# Nanobody edits against a bacterial HicB family protein

Target, a HicB family protein: MTTMLEYKGYLGSVDFSDEDEVFHGRLEFIRDLVTYEGTDARSLKQAFHEAVDDYLALCAEQGRTPDEPLKGSFNVRPGPDLHRRAMLFARRRGLNLNTVVSDALREYLDQKDRVAH

Starting nanobody (both chains numbered sequentially): QVQLVESGGGLVQAGDSLRLSCAASGRTHLIYEIGWFRQAPGKERERVASIRRDDGSTDYADSVKGRFTISRDNAKRTLYLQMNTLKPEDTAVYYCAALLIDDYYYWGQGTQVTVSS

A model of the two together, with the target as the first chain:
């Protein structure tokens, strides 16, 4: 089950520790380690909200920019041939490169998700 | 912004065992690593044992390997140090310390451990 909590733009995992008999998680897709735990669903959600608020408060107090998960920007190195083909395709269709890449990723992922089922 | 309260210290004989506890409260969601330090009279404070929150890995000073065991109960937000086969050289004030994601250490008040021959 890939249920994730969301609060103020942050995503949090949900796991169960059989050893400790506790639910726990961490903020995902950021570099900083921020964790939370709870004995039931309500307390876990409350702890998650507290964790995000504590993280943002600490960052503000220290003058740090908080990490943000999955901003929709990442680096790729497709090589000169594929890069050129993508640029030319975009220009031919009146698109920018970001649109071409986004559409390609969506199409590929949607295709693979259907095939894998 | 983390409060740490140690307990379990006392006077024991060489060869005895003792278990220290550290109760953590406050911004515990932001702890990256938590552990025990000790300071003997006239000596510099030294790290004894620690646990990283990201993978649960432990690290021990050479002088205590095989005799001390650090563990954590996440449900109770409590850190433990099981000290076996105690020696007079282990006599010190033992401090619980937490390293938060801001790279600062936060310290407890300490608990005295005295090992007589």
């Amino acid at each position: 089950m890939t249920t994730m909590l969301e609060y103020k733009g942050y995503l949090g995992s949900v796991d169960f520790s059989d050893e400790d008999e506790v639910f726990h998680g961490r903020l995902e897709f950021i570099r900083d380690l921020v964790t939370y735990e709870g004995t039931d669903a309500r307390s876990l959600k409350q702890a998650f909200h507290e964790a995000v608020d504590d993280y943002l408060a600490l960052c503000a107090e220290q003058g740090r920019t908080p990490d943000e998960p999955l901003k929709g920007s990442f680096n790729v190195r497709p090589g000169p041939d594929l890069h050129r083909r993508a640029m030319l395709f975009a220009r031919r269709r009146g698109l920018n490169l970001n649109t071409v890449v986004s559409d390609a990723l969506r199409e590929y992922l949607d295709q693979k998700d259907r095939v894998a089922h | 912004q983390v409060q740490l309260v140690e307990s379990g210290g006392g006077l024991v004989q060489a060869g005895d065992s003792l278990r220290l506890s550290c109760a953590a409260s406050g911004r515990t969601h932001l702890i990256y690593e938590i552990g025990w330090f000790r300071q003997a009279p006239g000596k510099e404070r030294e790290r004894v044992a620690s646990i990283r929150r990201d993978d649960g890995s432990t690290d021990y000073a050479d002088s205590v390997k095989g005799r001390f065991t650090i563990s954590r109960d996440n449900a109770k937000r409590t850190l433990y140090l099981q000290m076996n086969t105690l020696k007079p050289e282990d006599t010190a004030v033992y401090y619980c310390a937490a390293l938060l994601i801001d790279d600062y250490y936060y310290w407890g008040q300490g608990t005295q451990v005295t090992v007589s021959s």

All structures and outcomes here were computed rather than measured, with each edit's effect inferred from a predicted complex.

Trial 1. With L30W in place, predicted binding was far weaker than for the starting design, which remained the working design. The binder's L30, in CDR1, had nestled against target V34, D54, Y55 and L58, a largely hydrophobic patch. With tryptophan there, the binder could not be placed reliably. Tryptophan is also hydrophobic but much larger, so this patch probably selected for size and shape too.

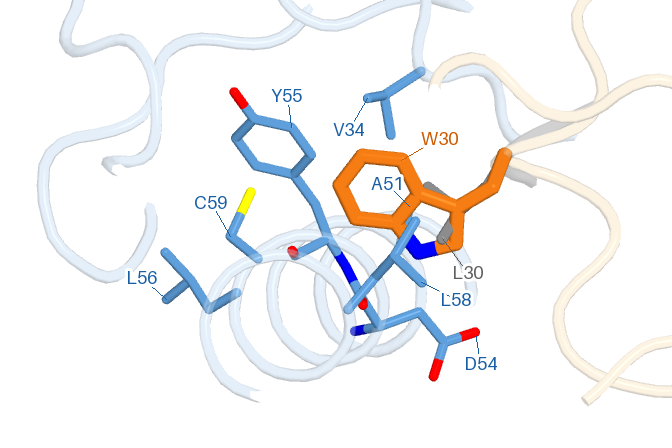
L30W overlaid on the earlier pose, with the old side chain gray, the new one orange and target residues, including V34, D54, Y55 and L58, blue. Each close-up shows one of several predicted models, with close polar atoms joined by dashes; some don't hold up in repeat predictions, and the text doesn't count them.

Trial 2. According to the model, L30S/D54F likely diminished binding greatly, and the pair was dropped. Serine offered a small polar group where leucine had covered the hydrophobic patch. In CDR2, the binder's D54 had rested against target L33 and made a backbone hydrogen bond to target R26. No dependable complex emerged, and the loss could not be divided between the edits.

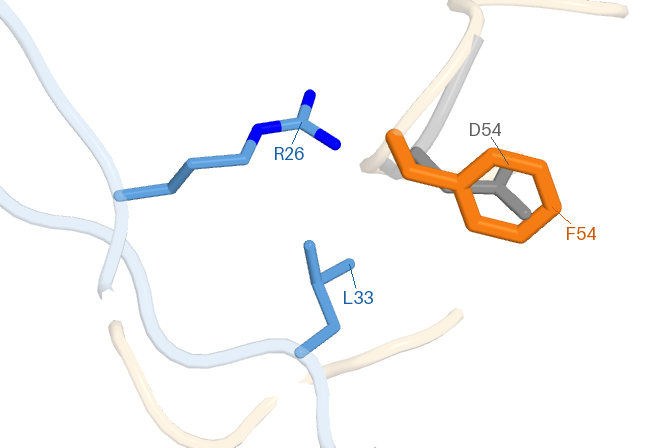
The binder's D54F edit overlaid on the earlier pose, with target R26 and L33.

Trial 3. When the binder underwent L30I/D102E, its complex was predicted to form far less readily, so neither edit was kept. Both were conservative: isoleucine branches closer to the backbone than leucine, and glutamate is one methylene longer than aspartate. The binder's D102, in CDR3, had lain against target L58 and Q62, sharing L58 with binder L30. The variant's placement was uncertain, but even modest shape changes may have been poorly tolerated in this region.

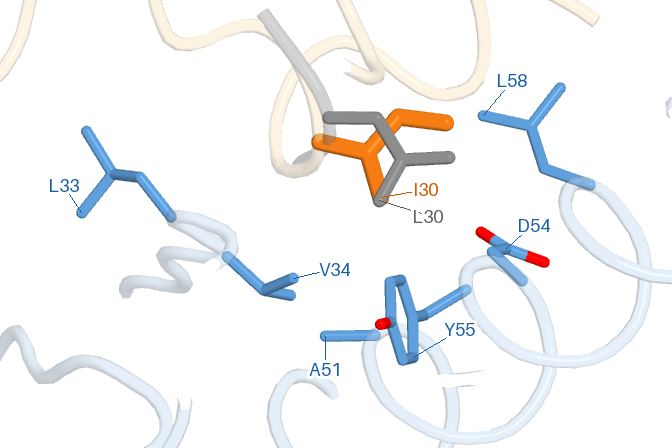
L30I with nearby target residues, including V34, Y55 and L58.

Trial 4. H29N/R53Y rendered the binder far less potent in predicted binding and was discarded. The binder's H29, in CDR1, had hydrogen-bonded to the backbone of target T35, including a backbone-to-backbone bond, and leaned on target T35, Y36, A47, E50 and A51. Binder R53, in CDR2, had a hydrogen bond to target T35 and a salt bridge to target E37. Asparagine lacks histidine's ring and tyrosine lacks arginine's charge, so either edit could explain why no convincing pose remained.

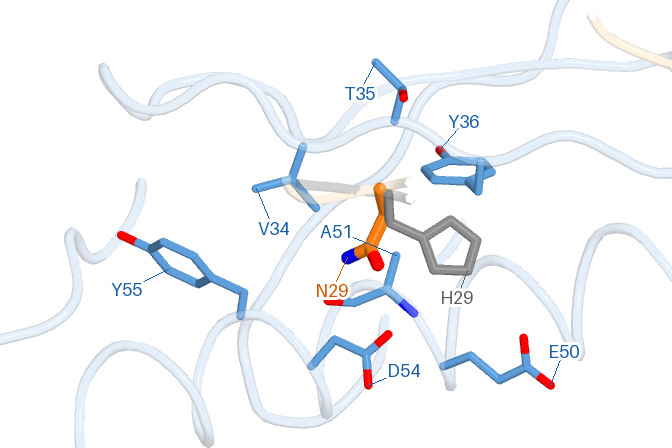
H29N overlaid on the earlier pose, near target T35, Y36, E50 and A51.

Trial 5. With Y32F in place, modelled binding was about the same as for the working design, which was left unchanged. Both tyrosine and phenylalanine at this CDR1 position sat against target L33. The edit removed only a hydroxyl, suggesting that this group added little to a nonpolar contact.

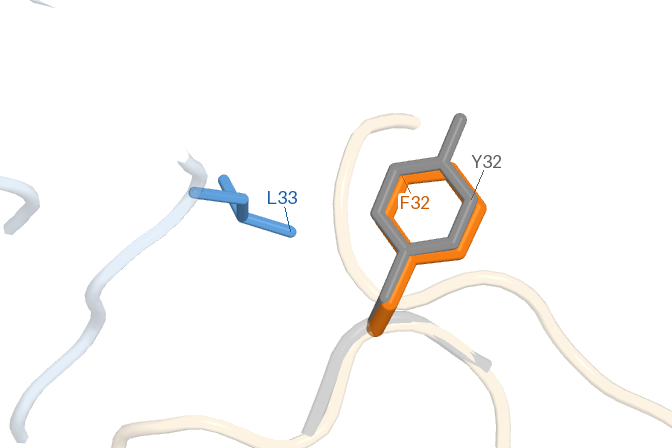
Y32F beside target L33.

Trial 6. From what the model said, I31F likely diminished binding by a wide margin, and it was not adopted. The binder's I31, in CDR1, had only grazed target L33, yet the variant had no well-defined position on the target. The contacts did not explain so large an effect. The bulkier ring may have disturbed the loop carrying binder H29 and L30.

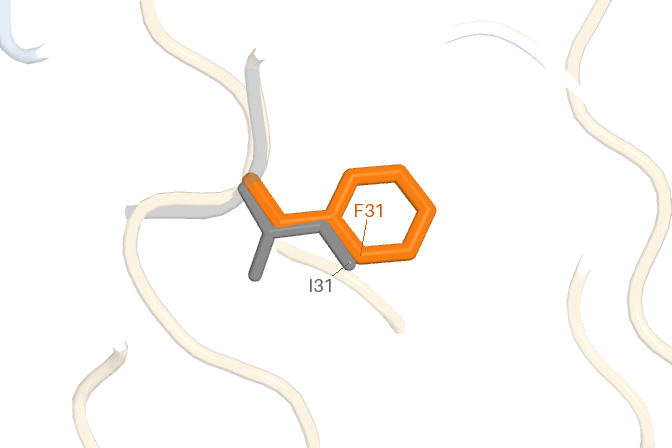
I31F, with no target residue close enough to be drawn.

Trial 7. Once the binder carried I101T, its complex was expected to form far less readily, and isoleucine stayed. The binder's I101, in CDR3, had pressed against target D32, Y55 and L58, with a backbone hydrogen bond to target R64. Threonine retains the backbone and the branching but is smaller and polar, and it gave no trustworthy pose. This single edit suggested that nonpolar bulk mattered beside target Y55 and L58.

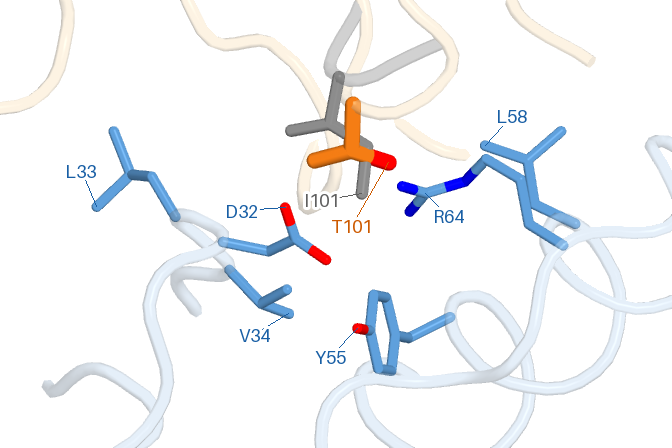
I101T among target residues including D32, Y55, L58 and R64.

Trial 8. L30N/Y104H made the binder a far less potent partner in the prediction, and the working design stood. Asparagine is close to leucine in size, but its amide is costly to bury against residues such as target V34 and L58. The binder's Y104, in CDR3, had only brushed target Q62. That made L30N the likelier cause, although the edits were not separated and the new contacts could not be established.

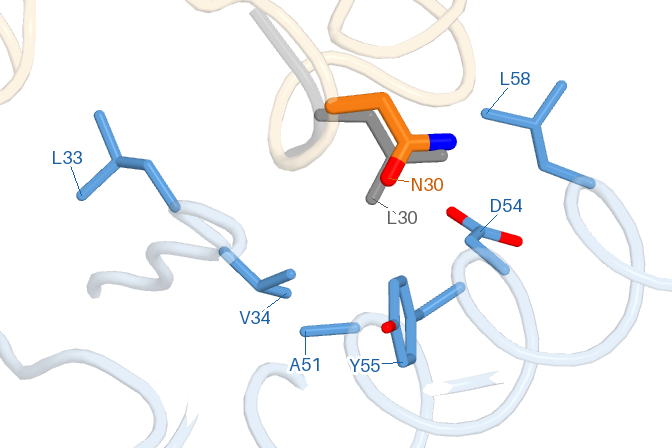
L30N overlaid on the earlier pose, near target V34, D54, Y55 and L58.

Trial 9. With I34M/D103R in place, predicted binding was far stronger, and this variant became the working design. Neither binder position, 34 in CDR1 or 103 in CDR3, touched the target consistently before or after. New packing appeared elsewhere, between the binder's framework Q1 and target L58, and between binder R53 and target L33 and T35. The benefit therefore seemed indirect. Methionine may have adjusted how the loops sat, or replacing a negative charge with a positive one may have suited this acidic site, but neither edit could be credited alone.

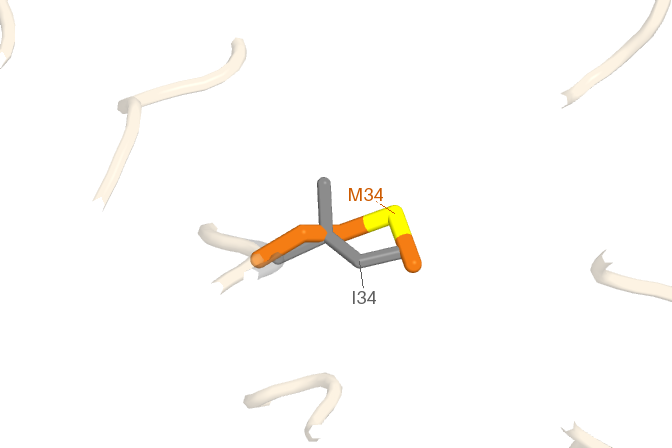
I34M, with no target residue near enough to be shown.

Trial 10. By the model's account, Y104F/Y106L likely diminished binding sharply relative to the new working design, and both edits were rejected. In the binder's CDR3, Y104 had made only marginal contact with target Q62, and Y106 had no lasting contact. Those contacts did not account for the loss of a reliable pose. One or both tyrosines may have helped hold the loop in shape.

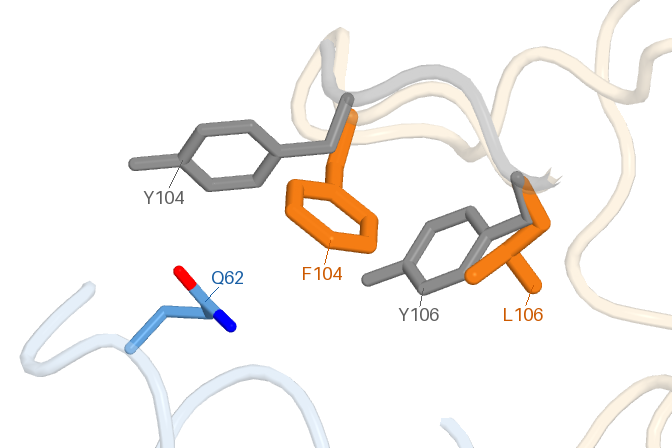
Y104F/Y106L with target Q62.

Trial 11. When the binder underwent R53I/G56R, its complex was predicted to form more readily, and both CDR2 edits were carried forward. Binder I53 kept the packing against target L33 but gave up arginine's contacts with target T35 and its salt bridge to target E37. Binder R56 formed a salt bridge with target D20, where glycine had made no persistent contact. A nonpolar neighbour for L33, the new charge pair or both apparently outweighed what was lost.

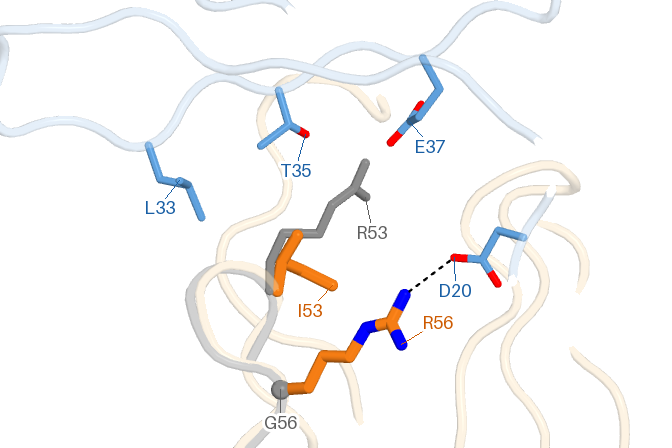
R53I/G56R with target D20, L33, T35 and E37.

Trial 12. I101T/Y106Q left the binder far less potent in computed binding, and the pair was set aside. Threonine again replaced the isoleucine lying against target D32, Y55 and L58, and again the complex was poorly defined. Binder Y106 had by then been lightly touching target Q62. Trial 7 suggested that I101T was enough to cause the loss, though Y106Q may have added to it.

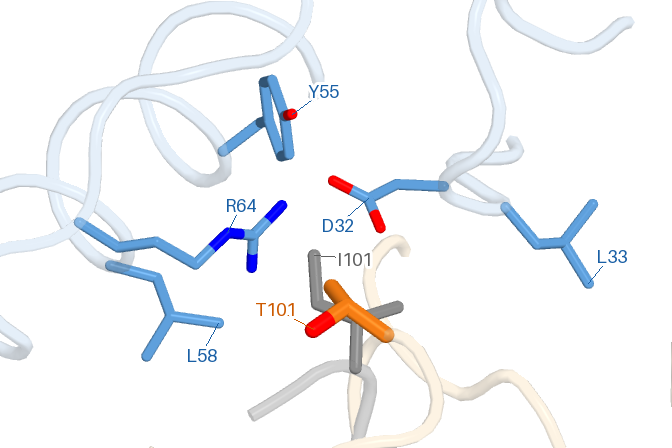
I101T with target D32, L33, Y55, L58 and R64.

Trial 13. With L30F/R56G in place, binding was predicted to be far weaker than for the working design, which was retained. Returning binder position 56 to glycine removed the side chain that paired with target D20. Phenylalanine introduced a broad, rigid ring where leucine had fitted against target V34, D54, Y55 and L58. No credible bound arrangement was found, and either change could have contributed.

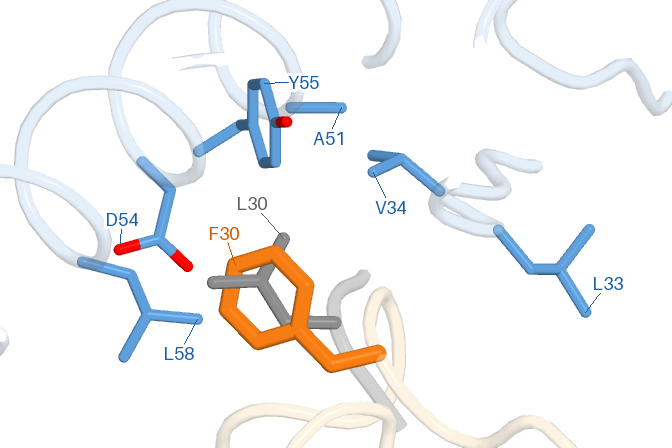
L30F with surrounding target residues, including V34, Y55 and L58.

Trial 14. The model indicated that L99R likely had no appreciable effect on binding, and it was not carried forward. Neither residue at this CDR3 position engaged the target steadily, although binder D102 lost its packing against target L58. Extra positive charge did not appear sufficient in itself, even near an acidic site.

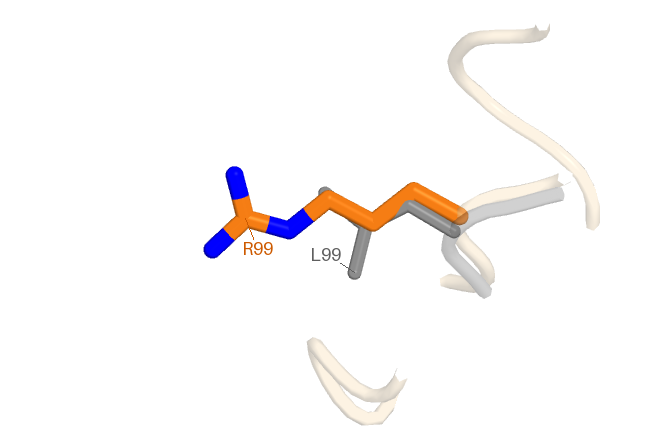
L99R, with no target residue within drawing distance.

Trial 15. After L30P/D54L, the complex was expected to form far less readily, and the edits were dropped. Proline shortens the reach of the side chain and constrains the backbone, here directly beside binder H29 and its pairing with target T35. The binder's D54 had been resting on target L33. With no reliable pose to inspect, a distorted CDR1 was plausible, but a cost from D54L could not be excluded.

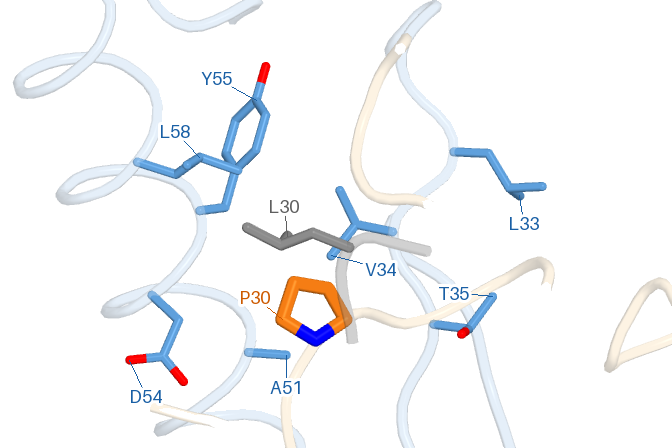
L30P near target residues including V34, T35, Y55 and L58.

Trial 16. L30F/Y104V rendered the binder far less potent in modelled binding and was not kept. Binder F30 still met target V34, D54, Y55 and L58, while V104 lost tyrosine's faint contact with target Q62. Elsewhere, binder Q1 lost its packing on target L58 and its hydrogen bond to target E61, and binder R27 no longer packed against target D54. Either edit may have shifted these neighbours, so reaching the same patch did not guarantee an equally good fit.

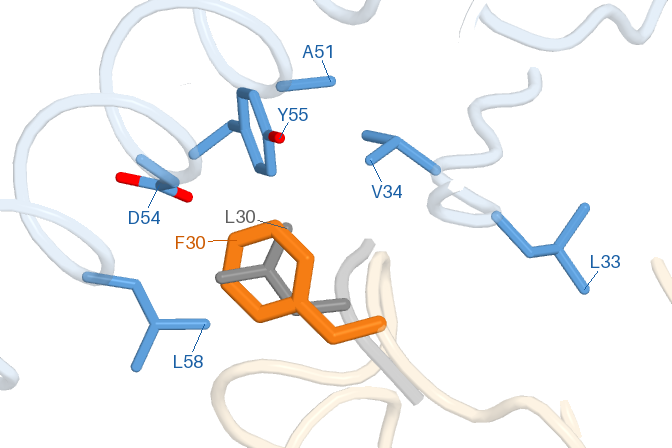
L30F with target L33, V34, A51, D54, Y55 and L58.

Trial 17. With H29V/R56N in place, computed binding was far weaker, and the working design stayed as it was. Valine probably could not reproduce the flat ring of binder H29 against target Y36, A47, E50 and A51. Neutral asparagine could not keep the salt bridge from binder position 56 to target D20. The variant's position was unresolved, as was each edit's share of the loss.

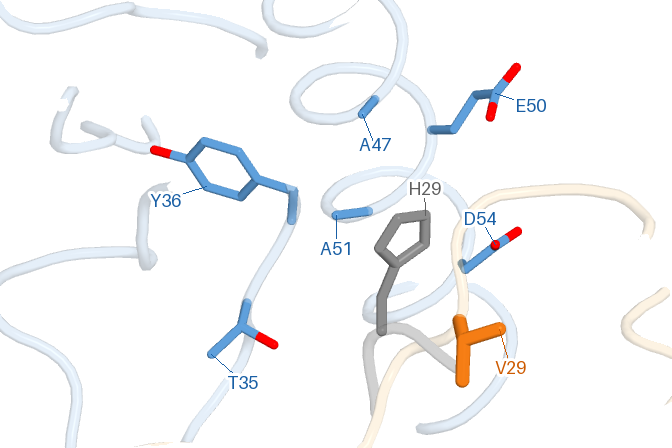
H29V near target residues including T35, Y36, A47 and E50.

Trial 18. From what the model said, Y32I likely enhanced binding, and it entered the working design. Binder I32 lay against target L33, as tyrosine had, while packing was lost between binder I101 and target D32 and between binder D102 and target L58. The contacts alone did not explain the gain. Since phenylalanine had made little difference in trial 5, a compact aliphatic side chain may have suited this spot better than an aromatic ring.

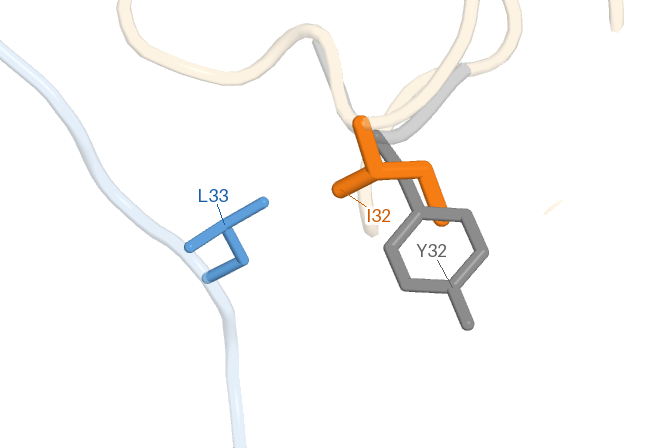
Y32I beside target L33.

The best design overall carried Y32I/I34M/R53I/G56R/D103R. It had a confidently modelled interface and was predicted to bind far better than the starting nanobody.

Final sequence: QVQLVESGGGLVQAGDSLRLSCAASGRTHLIIEMGWFRQAPGKERERVASIRIDDRSTDYADSVKGRFTISRDNAKRTLYLQMNTLKPEDTAVYYCAALLIDRYYYWGQGTQVTVSS

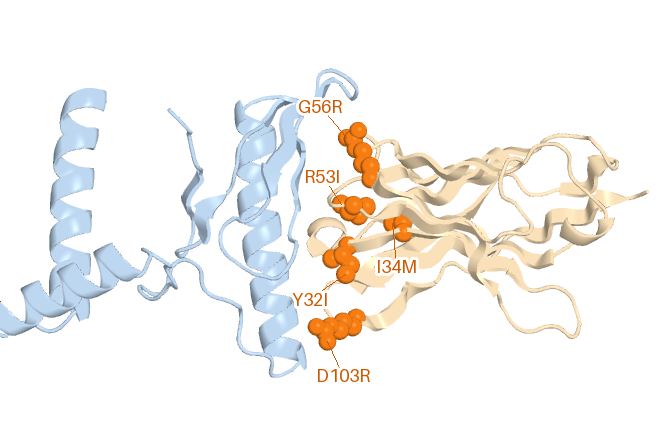
The whole final complex, with the target pale blue, the binder pale orange and side chains that differ from the start as orange spheres.

For this target, the predictions favored a binder built around H29, L30 and I101. Histidine at 29 paired with the target strand at T35 and lay against the adjacent helix, while leucine at 30 and isoleucine at 101 covered the hydrophobic surface around target Y55 and L58. Beside target L33, they favored aliphatic side chains: isoleucine at binder position 32 and, as part of a paired edit, at 53.

Around that core, the favored design met target acids with basic or polar groups. Binder R27 formed a salt bridge with target E61, and binder R56 with target E19 and D20. The unedited framework also took part, with binder Q1, N74, A75 and R77 meeting target E61, D20, V22 and E37, respectively. Binder D54 and D102 added hydrogen bonds to target R26 and Q62, and binder M34 and R103 were favored together despite making no steady contact.

The predictions argued most directly against tryptophan at binder position 30, phenylalanine at 31 and threonine at 101. Every other replacement of L30, and every replacement of binder H29, D54, R56, D102, Y104 or Y106, also fared poorly, but only paired edits tested them, so the case for preserving each is less certain.